# Designing a minibinder against a polyketide cyclase

The target is a polyketide cyclase from unclassified Actinomycetota: MQSRASVFIDRPVHEVFAFVADLTNQPRWQTGVISATVVGGGPIGIGSRVRIASSYQGRSGESELEVTEFTPDDRIGFRTSSPVRGHGSYAVRADGAGTRVSVSGSVQLEGIASLAGGIAEKMVEREMTRSLERLKAILERRESSGS

The starting binder is: GESTFGFFHNPGYDFIEQLIELQKRFEKVLKTKDSDERKRELKEILKEYKKIIKEGLRYLKEEEKQ

A model of the two together, with the target as the first chain:
């Protein structure tokens, strides 16, 4: 199953990409994420591993993302293989003086789980939209120091 | 134990994770040799599946009301 959403953010592409590509910002805009830490430290790029701690409605856990795509001011992609195989990406594109941010995610469902794929897609899409709205609020609320 | 699915640990991915755990239970039950035990386990799995679906549909309906 696949889900996607987008939002317009009235900020320059470089600024928006710098924020979303820094995966340690996940707790600031992604539902349920408590922490996101680069394994071994350092700047994020292809091959970087990011440990995510999360909690939702009494369920908690840890997982690890591996960055598989990284093109500055364009796109960052990542995958996970446990407990579920999945892929995700954040992409940015200039839209006038602002930026259109697109998020996408895919997860492989099998057996009885696949029968509920449509419900899952809608739920994930709704949460992506909410996260993008938080991202927009964060980036557009940033007060300029007079630049 | 709690699940470790934290890719995007939100209502949608939590729903997926519950279904995946249920799929694992289903696969184990298919290997159960005792026919009566297998039937009981399948009934419990179906009950849990319906509960998960109902919760997902409730989530979608509640957001429409707002």
């Amino acid at each position: 199953m696949q889900s996607r959403a987008s939002v317009f953010i009235d900020r320059p592409v470089h600024e928006v990409f710098a924020f979303v590509a820094d995966l340690t910002n996940q707790p600031r805009w992604q539902t349920g994420v408590i922490s996101a830490t680069v394994v071994g430290g350092g700047p994020i790029g292809i091959g970087s591993r990011v440990r995510i701690a999360s909690s939702y409605q009494g369920r908690s856990g840890e997982s690890e993302l591996e960055v598989t795509e990284f093109t500055p001011d364009d796109r960052i992609g990542f995958r996970t293989s446990s407990p579920v195989r999945g892929h995700g990406s954040y992409a940015v594109r200039a839209d006038g003086a602002g930026t259109r941010v697109s998020v996408s995610g895919s997860v492989q469902l099998e057996g009885i789980a696949s029968l509920a794929g449509g419900i899952a897609e809608k739920m994930v899409e709704r949460e992506m939209t909410r996260s993008l709205e938080r991202l927009k609020a964060i980036l557009e609320r940033r007060e300029s120091s007079g630049s | 134990g709690e699940s470790t699915f934290g890719f995007f640990h939100n209502p949608g991915y939590d729903f997926i994770e519950q279904l995946i755990e249920l799929q694992k239970r289903f696969e184990k039950v298919l290997k159960t040799k005792d026919s009566d035990e297998r039937k009981r386990e399948l009934k419990e799995i179906l009950k849990e599946y319906k509960k998960i679906i109902k919760e997902g549909l409730r989530y979608l309906k509640e957001e429409e009301k707002q």

All structures and outcomes here are computed predictions, untested by experiment.

## The binder's first helix and two ends

Say we swap binder Glu17 to Gln, giving up a first-helix salt bridge to target Arg59. Gain, loss, or no real change in predicted binding?

Result: No real change. Gln17 only brushes target Pro83 and Val84, so the bridge seems dispensable. Only improvements are carried into the baseline, the best design so far, so Glu17 stays.

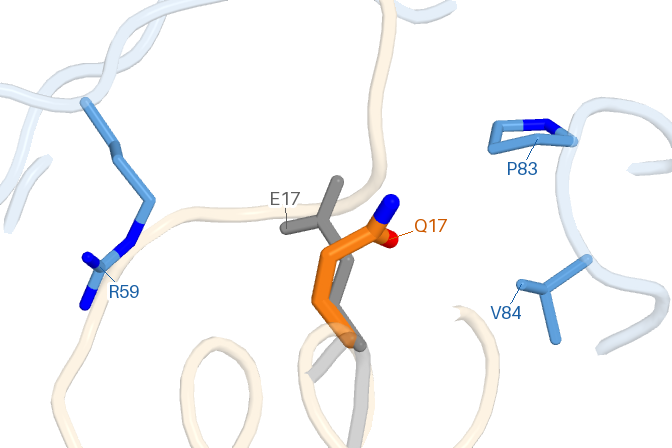
Glu17 to Gln near target Arg59, with the old side chain gray, the new orange and target residues blue. These views use one predicted model apiece and draw its polar contacts as dashes; the text follows the consensus of the predictions, so the two can differ.

Would swapping Phe5 to Tyr, Gln18 to Glu, Leu60 to His and Glu64 to Tyr be expected to raise or lower binding? Only Leu60 makes substantial contact, against target Lys122, Met123 and Arg126.

Result: Lower it sharply, most likely. No reliable bound arrangement emerges. Polar histidine may suit Leu60's site poorly, but no swap is isolated.

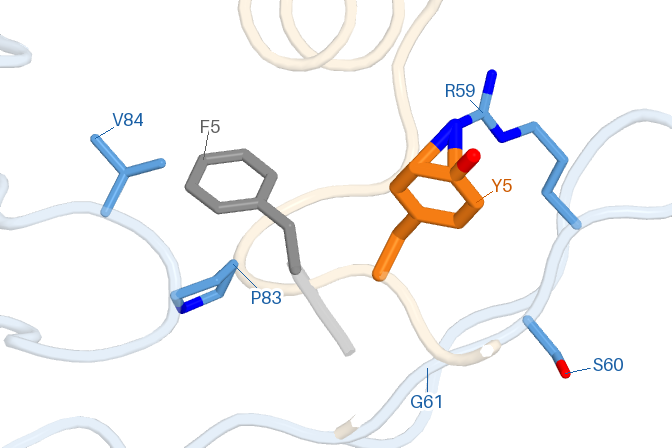
Phe5 to Tyr near target Ser60 and Pro83.

Binder Glu2 grazes target Gly58, Arg59 and Ser60. Does swapping Glu2 to Gln reduce predicted binding?

Result: No, it holds. Gln2 skims target Ser60, and binder Glu17 loses its salt bridge, again without evident cost.

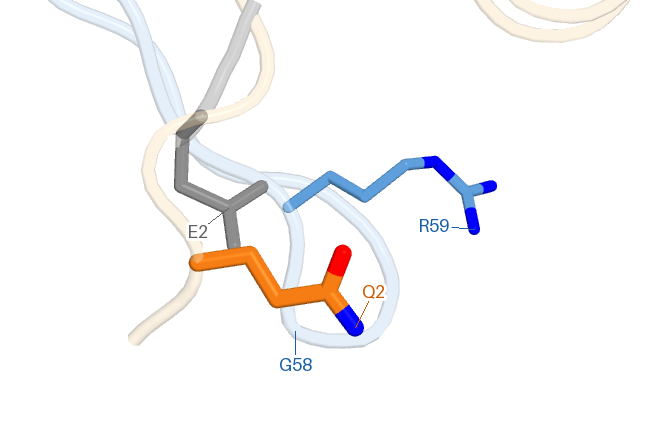
Glu2 to Gln near target Gly58 and Arg59, with the old binder overlaid on the new pose.

Binder Leu19 rests on target Ala113. What would you predict for engagement after swapping Leu19 to Glu?

Result: Probably weaker engagement. Glu19 still meets Ala113, but binder Leu22 leaves target Ile112. A carboxylate likely pays to shed water beside this nonpolar surface.

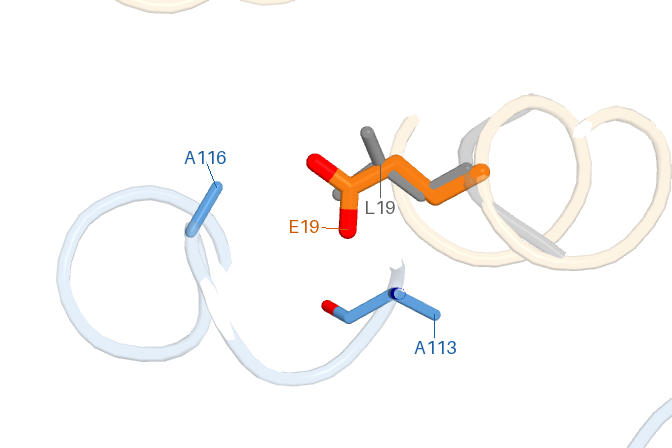
Leu19 to Glu beside target Ala113 and Ala116.

## The loop around His9 and the second helix

Binder His9 leans on target Tyr56. How does the His9 to Phe mutant stack up against the baseline on predicted binding?

Result: Roughly level. Phe9 lies against target Ser54, Ser55 and Arg59 through Gly61. Touching more surface need not help, perhaps because this stretch is largely polar.

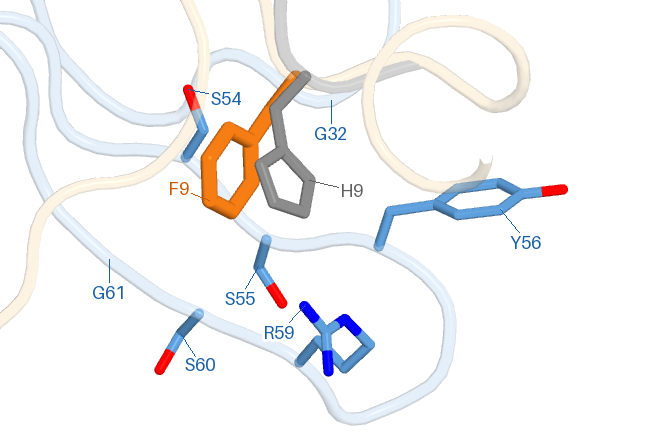
His9 to Phe among target Ser54, Tyr56 and Arg59.

Say we swap His9 to Pro, Asn10 to Pro, Ile20 to Thr and Glu63 to Met. On the target, His9 touches Tyr56, Asn10 meets Thr31 and Glu127, Ile20 meets Val84, and Glu63 pairs with Arg130. Predicted gain, loss, or no real change?

Result: No real change. The binder shifts, with Pro9 reaching target Glu127 and Met128, while Pro10 and Thr20 keep target Thr31 and Val84 respectively. Met63 cannot form the salt bridge, but new contacts may compensate.

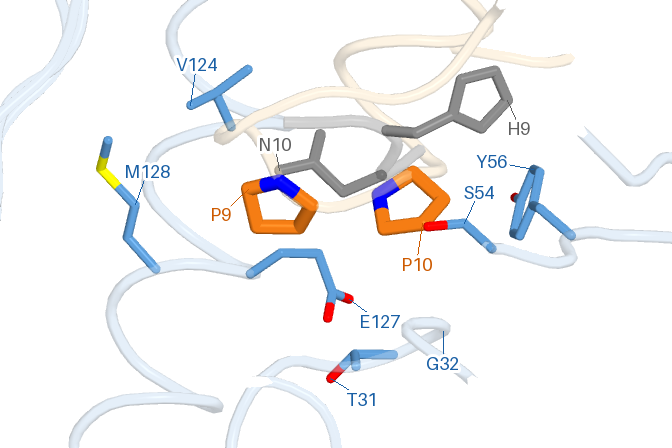
His9 to Pro and Asn10 to Pro near target Thr31 and Glu127, with the old binder overlaid.

Should Thr4 to Tyr, His9 to Thr, Gly12 to Phe and Tyr49 to Met raise or lower predicted binding? Thr4 and Gly12 hardly reach the target, while His9 touches its Tyr56 and Tyr49 its Ile112.

Result: Lower it, most likely. Phe12 now meets target Met1, Ala120 and Val124, but the binder shifts and its Phe7, Asn10 and Tyr13 lose contacts. A ring replacing glycine may crowd the interface, though the other swaps could contribute.

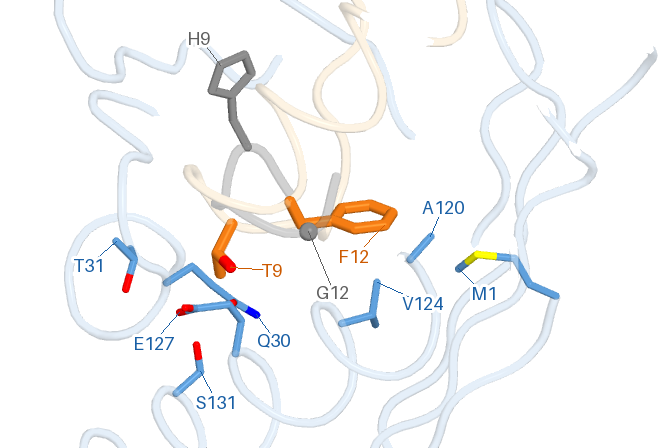
His9 to Thr and Gly12 to Phe near target Thr31, Ala120 and Val124.

Does combining Phe7 to Leu, Glu17 to Ser, Leu60 to Gly and Glu63 to Gln reduce predicted binding? Phe7 sits against target Leu65, Phe78 and Thr80, Leu60 against target Lys122 and Met123, and both glutamates form salt bridges.

Result: Yes, it does. Leu7 misses Phe78, Gly60 keeps only a backbone hydrogen bond to target Arg126, and both bridges vanish. Since each bridge has gone harmlessly before, lost nonpolar packing seems the likelier cause.

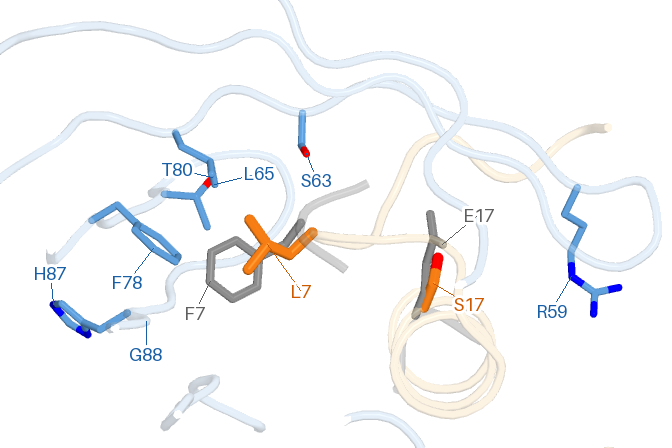
Phe7 to Leu and Glu17 to Ser, with target Arg59, Leu65 and Phe78.

What would you predict for Glu2 to Tyr, Thr4 to Ile, Gly56 to Glu and Tyr59 to His? The first three make only glancing contact, whereas Tyr59 lies on target Met123 and Arg126 and hydrogen-bonds to target Glu127 and Arg130.

Result: Probably much weaker engagement. The binder cannot be placed reliably. Histidine may break Tyr59's network, or Glu56 may crowd target Ile119 and Met123.

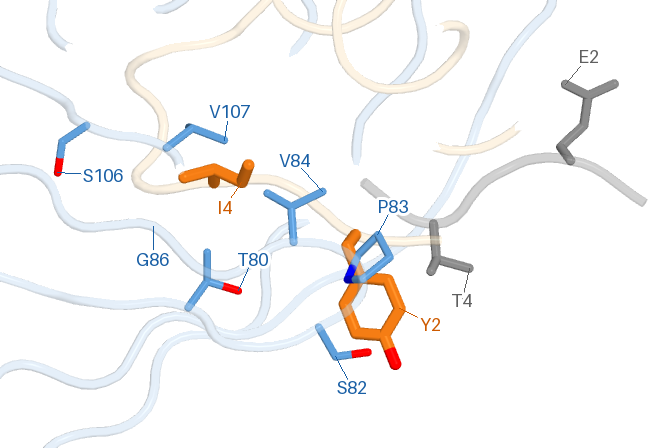
Glu2 to Tyr and Thr4 to Ile, overlaid on the earlier pose near target Pro83 and Val107.

How does a mutant with His9 to Leu, Phe15 to Tyr, Gln23 to Arg and Leu60 to Ala compare on predicted binding? On the target, His9 touches Tyr56, Phe15 covers Ala116, Ile119, Ala120 and Met123, Gln23 hydrogen-bonds to Ile112's backbone, and Leu60 meets Lys122 and Met123.

Result: Far behind the baseline. With no dependable structure, lost anchoring at binder positions 23 and 60 is only a plausible explanation.

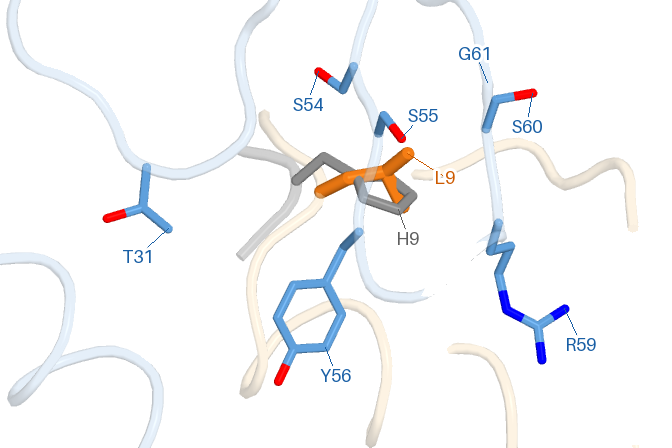
His9 to Leu near target Ser54 and Tyr56.

## The first helix around Phe15

Say we swap Pro11 to Ala, where the binder's first helix begins against target Tyr56 and Glu127. Gain, loss, or no real change in predicted binding?

Result: Gain, and Ala11 joins the baseline. It keeps the Tyr56 contact, while binder Glu17 loses its salt bridge. The contacts don't explain the improvement; removing proline's ring may let the adjoining loop settle differently.

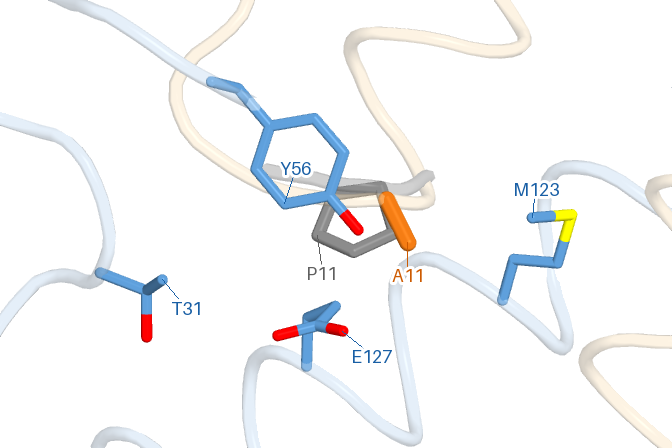
Pro11 to Ala near target Tyr56 and Glu127.

Would Tyr13 to Val, Phe15 to Arg, Tyr49 to Ile and Ile53 to Gln be expected to raise or lower binding? The old residues meet, respectively, target Val124, the patch around Ala120, Ile112's backbone and Ile119.

Result: Lower it greatly, most likely. Arg15 retains only target Met123, Val13 scarcely reaches Val124, and Gln53 hydrogen-bonds to target Leu115's backbone. Charged and polar side chains probably cover this hydrophobic face badly.

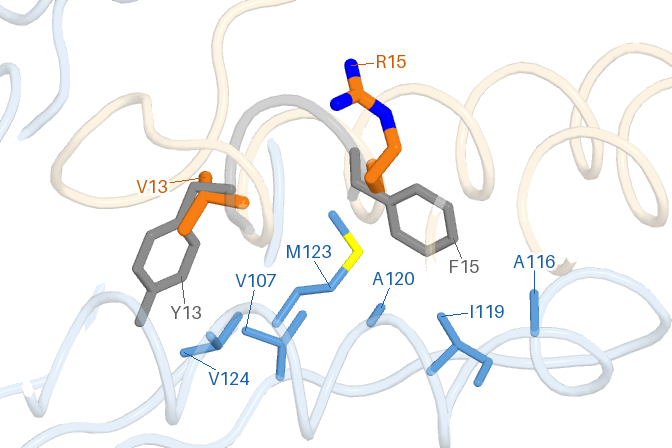
Phe15 to Arg and Tyr13 to Val against target Ile119, Met123 and Val124.

Does combining Phe15 to Tyr, Glu21 to Leu, Tyr49 to Leu and Glu63 to Asp reduce predicted binding? Phe15 and Tyr49 sit as just described, Glu21 has no lasting partner, and Glu63 pairs with target Arg130.

Result: No, it holds. Tyr15 keeps most of the patch, Leu49 finds target Leu115, and Asp63 bridges target Arg126 and Arg130. Tyr15 alone therefore seems unlikely to explain the earlier collapse of a mutant containing it.

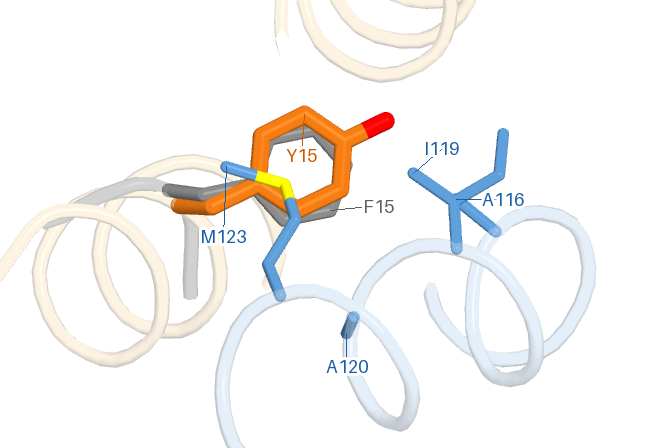
Phe15 to Tyr against target Ile119, Ala120 and Met123.

What would you predict for Phe15 to Trp alone, on that same target patch of Ala116, Ile119, Ala120 and Met123?

Result: Probably far weaker engagement. Trp15 touches the same residues, but binder Phe26 leaves target Ile112 and binder Tyr59 loses its backbone hydrogen bond to target Arg126. The larger ring may prop the binder's helices away.

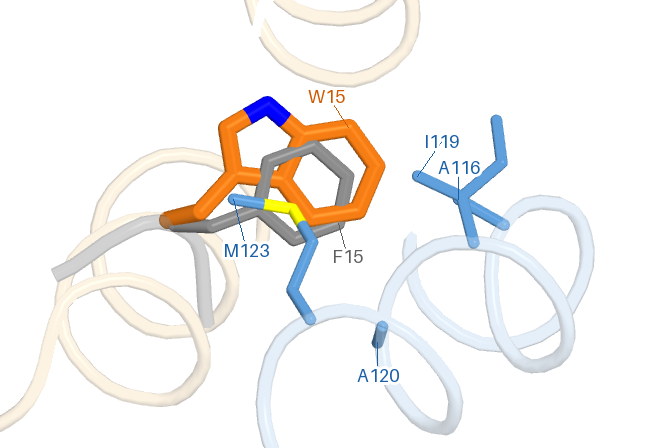
Phe15 to Trp against target Ala116, Ile119, Ala120 and Met123.

## The N-terminal loop and the target's strands

How does a mutant with Thr4 to Lys, Phe5 to Leu, Phe7 to Ile and Tyr13 to Gly stack up on predicted binding? In the current baseline the first three only skim the target around Glu62 and Ser63, and Tyr13 rests on target Val124.

Result: Ahead, and all four swaps are kept. Lys4 pairs backbones with target Glu62, Leu5 meets target Pro83 and Val107, and Ile7 nestles against target Phe78, Gly86, His87 and Val107. Gly13 loses contact, while binder Phe8 gains target Met1 and Gly105. The loop seems better seated, though no single swap can take credit.

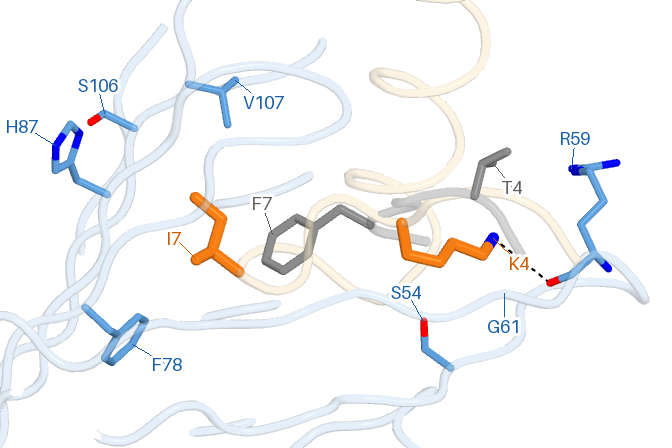
Phe7 to Ile and Thr4 to Lys near target Gly61, Phe78 and His87, with the old binder overlaid.

Say we swap His9 to Pro, now that it touches target Gln30 and Val33. Predicted gain, loss, or no real change?

Result: No real change. Pro9 keeps Val33, and binder Ile20 slips off target Leu109. Histidine again appears inessential.

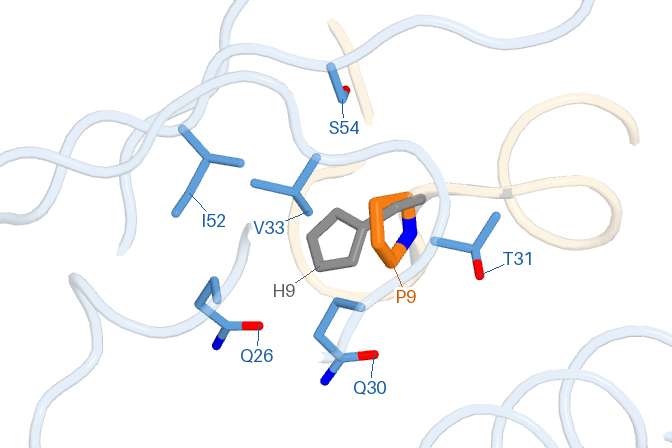
His9 to Pro beside target Gln30 and Val33.

Should Ile7 to Pro, His9 to Pro, Leu22 to Ala and Ile53 to Val raise or lower predicted binding? On the target, Ile7 occupies the Phe78 site, His9 touches Gln30 and Val33, Leu22 meets Ile112, and Ile53 meets Ile119.

Result: Lower it, most likely. Pro7, Ala22 and Val53 all make only faint contact. Since Pro9 alone is tolerated, the lost hydrophobic packing is probably responsible.

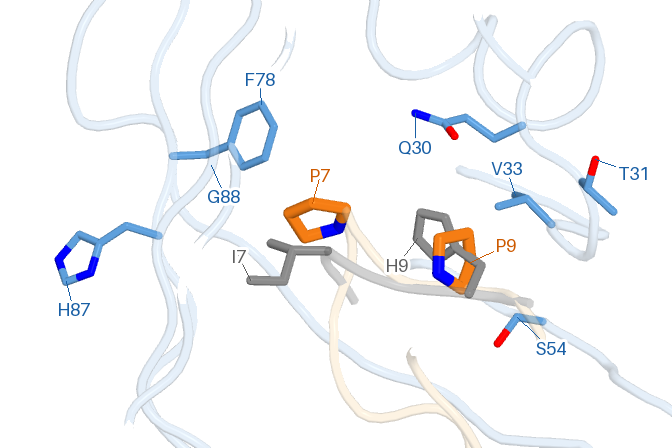
Ile7 to Pro and His9 to Pro near target Val33, Phe78 and His87.

Does combining Ser3 to Met, Asn10 to Gly, Lys24 to Asn and Asp36 to Lys reduce predicted binding? Ser3 hydrogen-bonds to target Ser82, Asn10 touches target Thr31 and Glu127, and the others make no consistent contact.

Result: No, it increases it, and all four are kept. Met3 lies on target Pro83, Gly10 forms a backbone-to-backbone hydrogen bond with Thr31, and binder Phe8 gains target Met128, although backbone bonds to target Glu62 go. Glycine's flexibility may help the loop approach, but its contribution is not isolated.

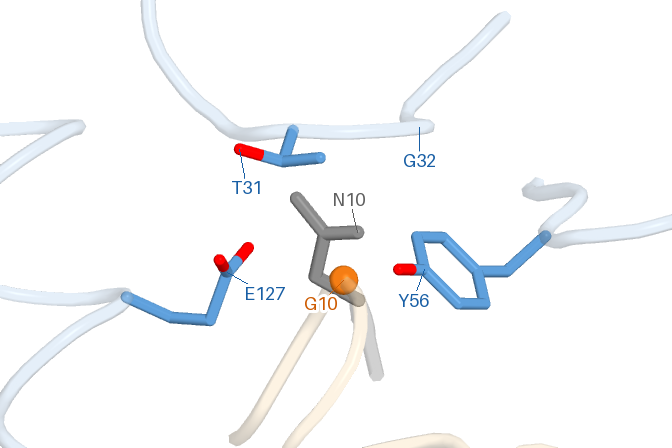
Asn10 to Gly near target Thr31 and Glu127.

## What this target wants from a binder

That mutant is the overall best, predicted to bind far better than the start: GEMKLGIFHGAGGDFIEQLIELQNRFEKVLKTKDSKERKRELKEILKEYKKIIKEGLRYLKEEEKQ

It carries Ser3 to Met, Thr4 to Lys, Phe5 to Leu, Phe7 to Ile, Asn10 to Gly, Pro11 to Ala, Tyr13 to Gly, Lys24 to Asn and Asp36 to Lys.

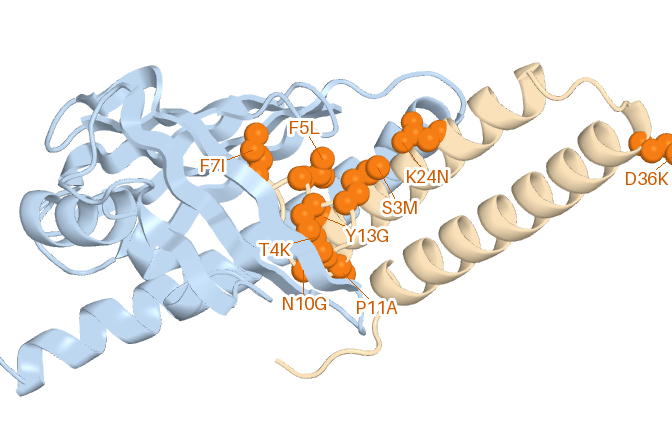
The final complex, target pale blue and binder pale orange, with changed side chains as orange spheres.

The predictions favor hydrophobic cover for the target's helical face from Ile112 to Met123, supplied by binder Phe15, Leu19, Leu22, Ile53 and Leu60. Position 15 suits phenylalanine and appears to tolerate tyrosine. Hydrogen bonds flank this core, from binder Gln23 to target Ile112 and from binder Tyr59 to target Glu127 and Arg130.

They also favor a binder loop that bonds through its backbone, at Glu2, Gly6 and Gly10, and leads into alanine at position 11. Its nonpolar Met3 and Leu5 cover target Pro83, while its Ile7 and Phe8 lie against the target's strands.

Binder position 9 and the salt bridges from positions 17 and 63 look forgiving. The predictions disfavor tryptophan at 15 and glutamate at 19. On the less certain evidence of combined swaps, avoid charge at 15, bulk at Gly12 or Gly56, replacing Gln23 or Tyr59, and trimming Ile7, Leu22, Ile53 or Leu60.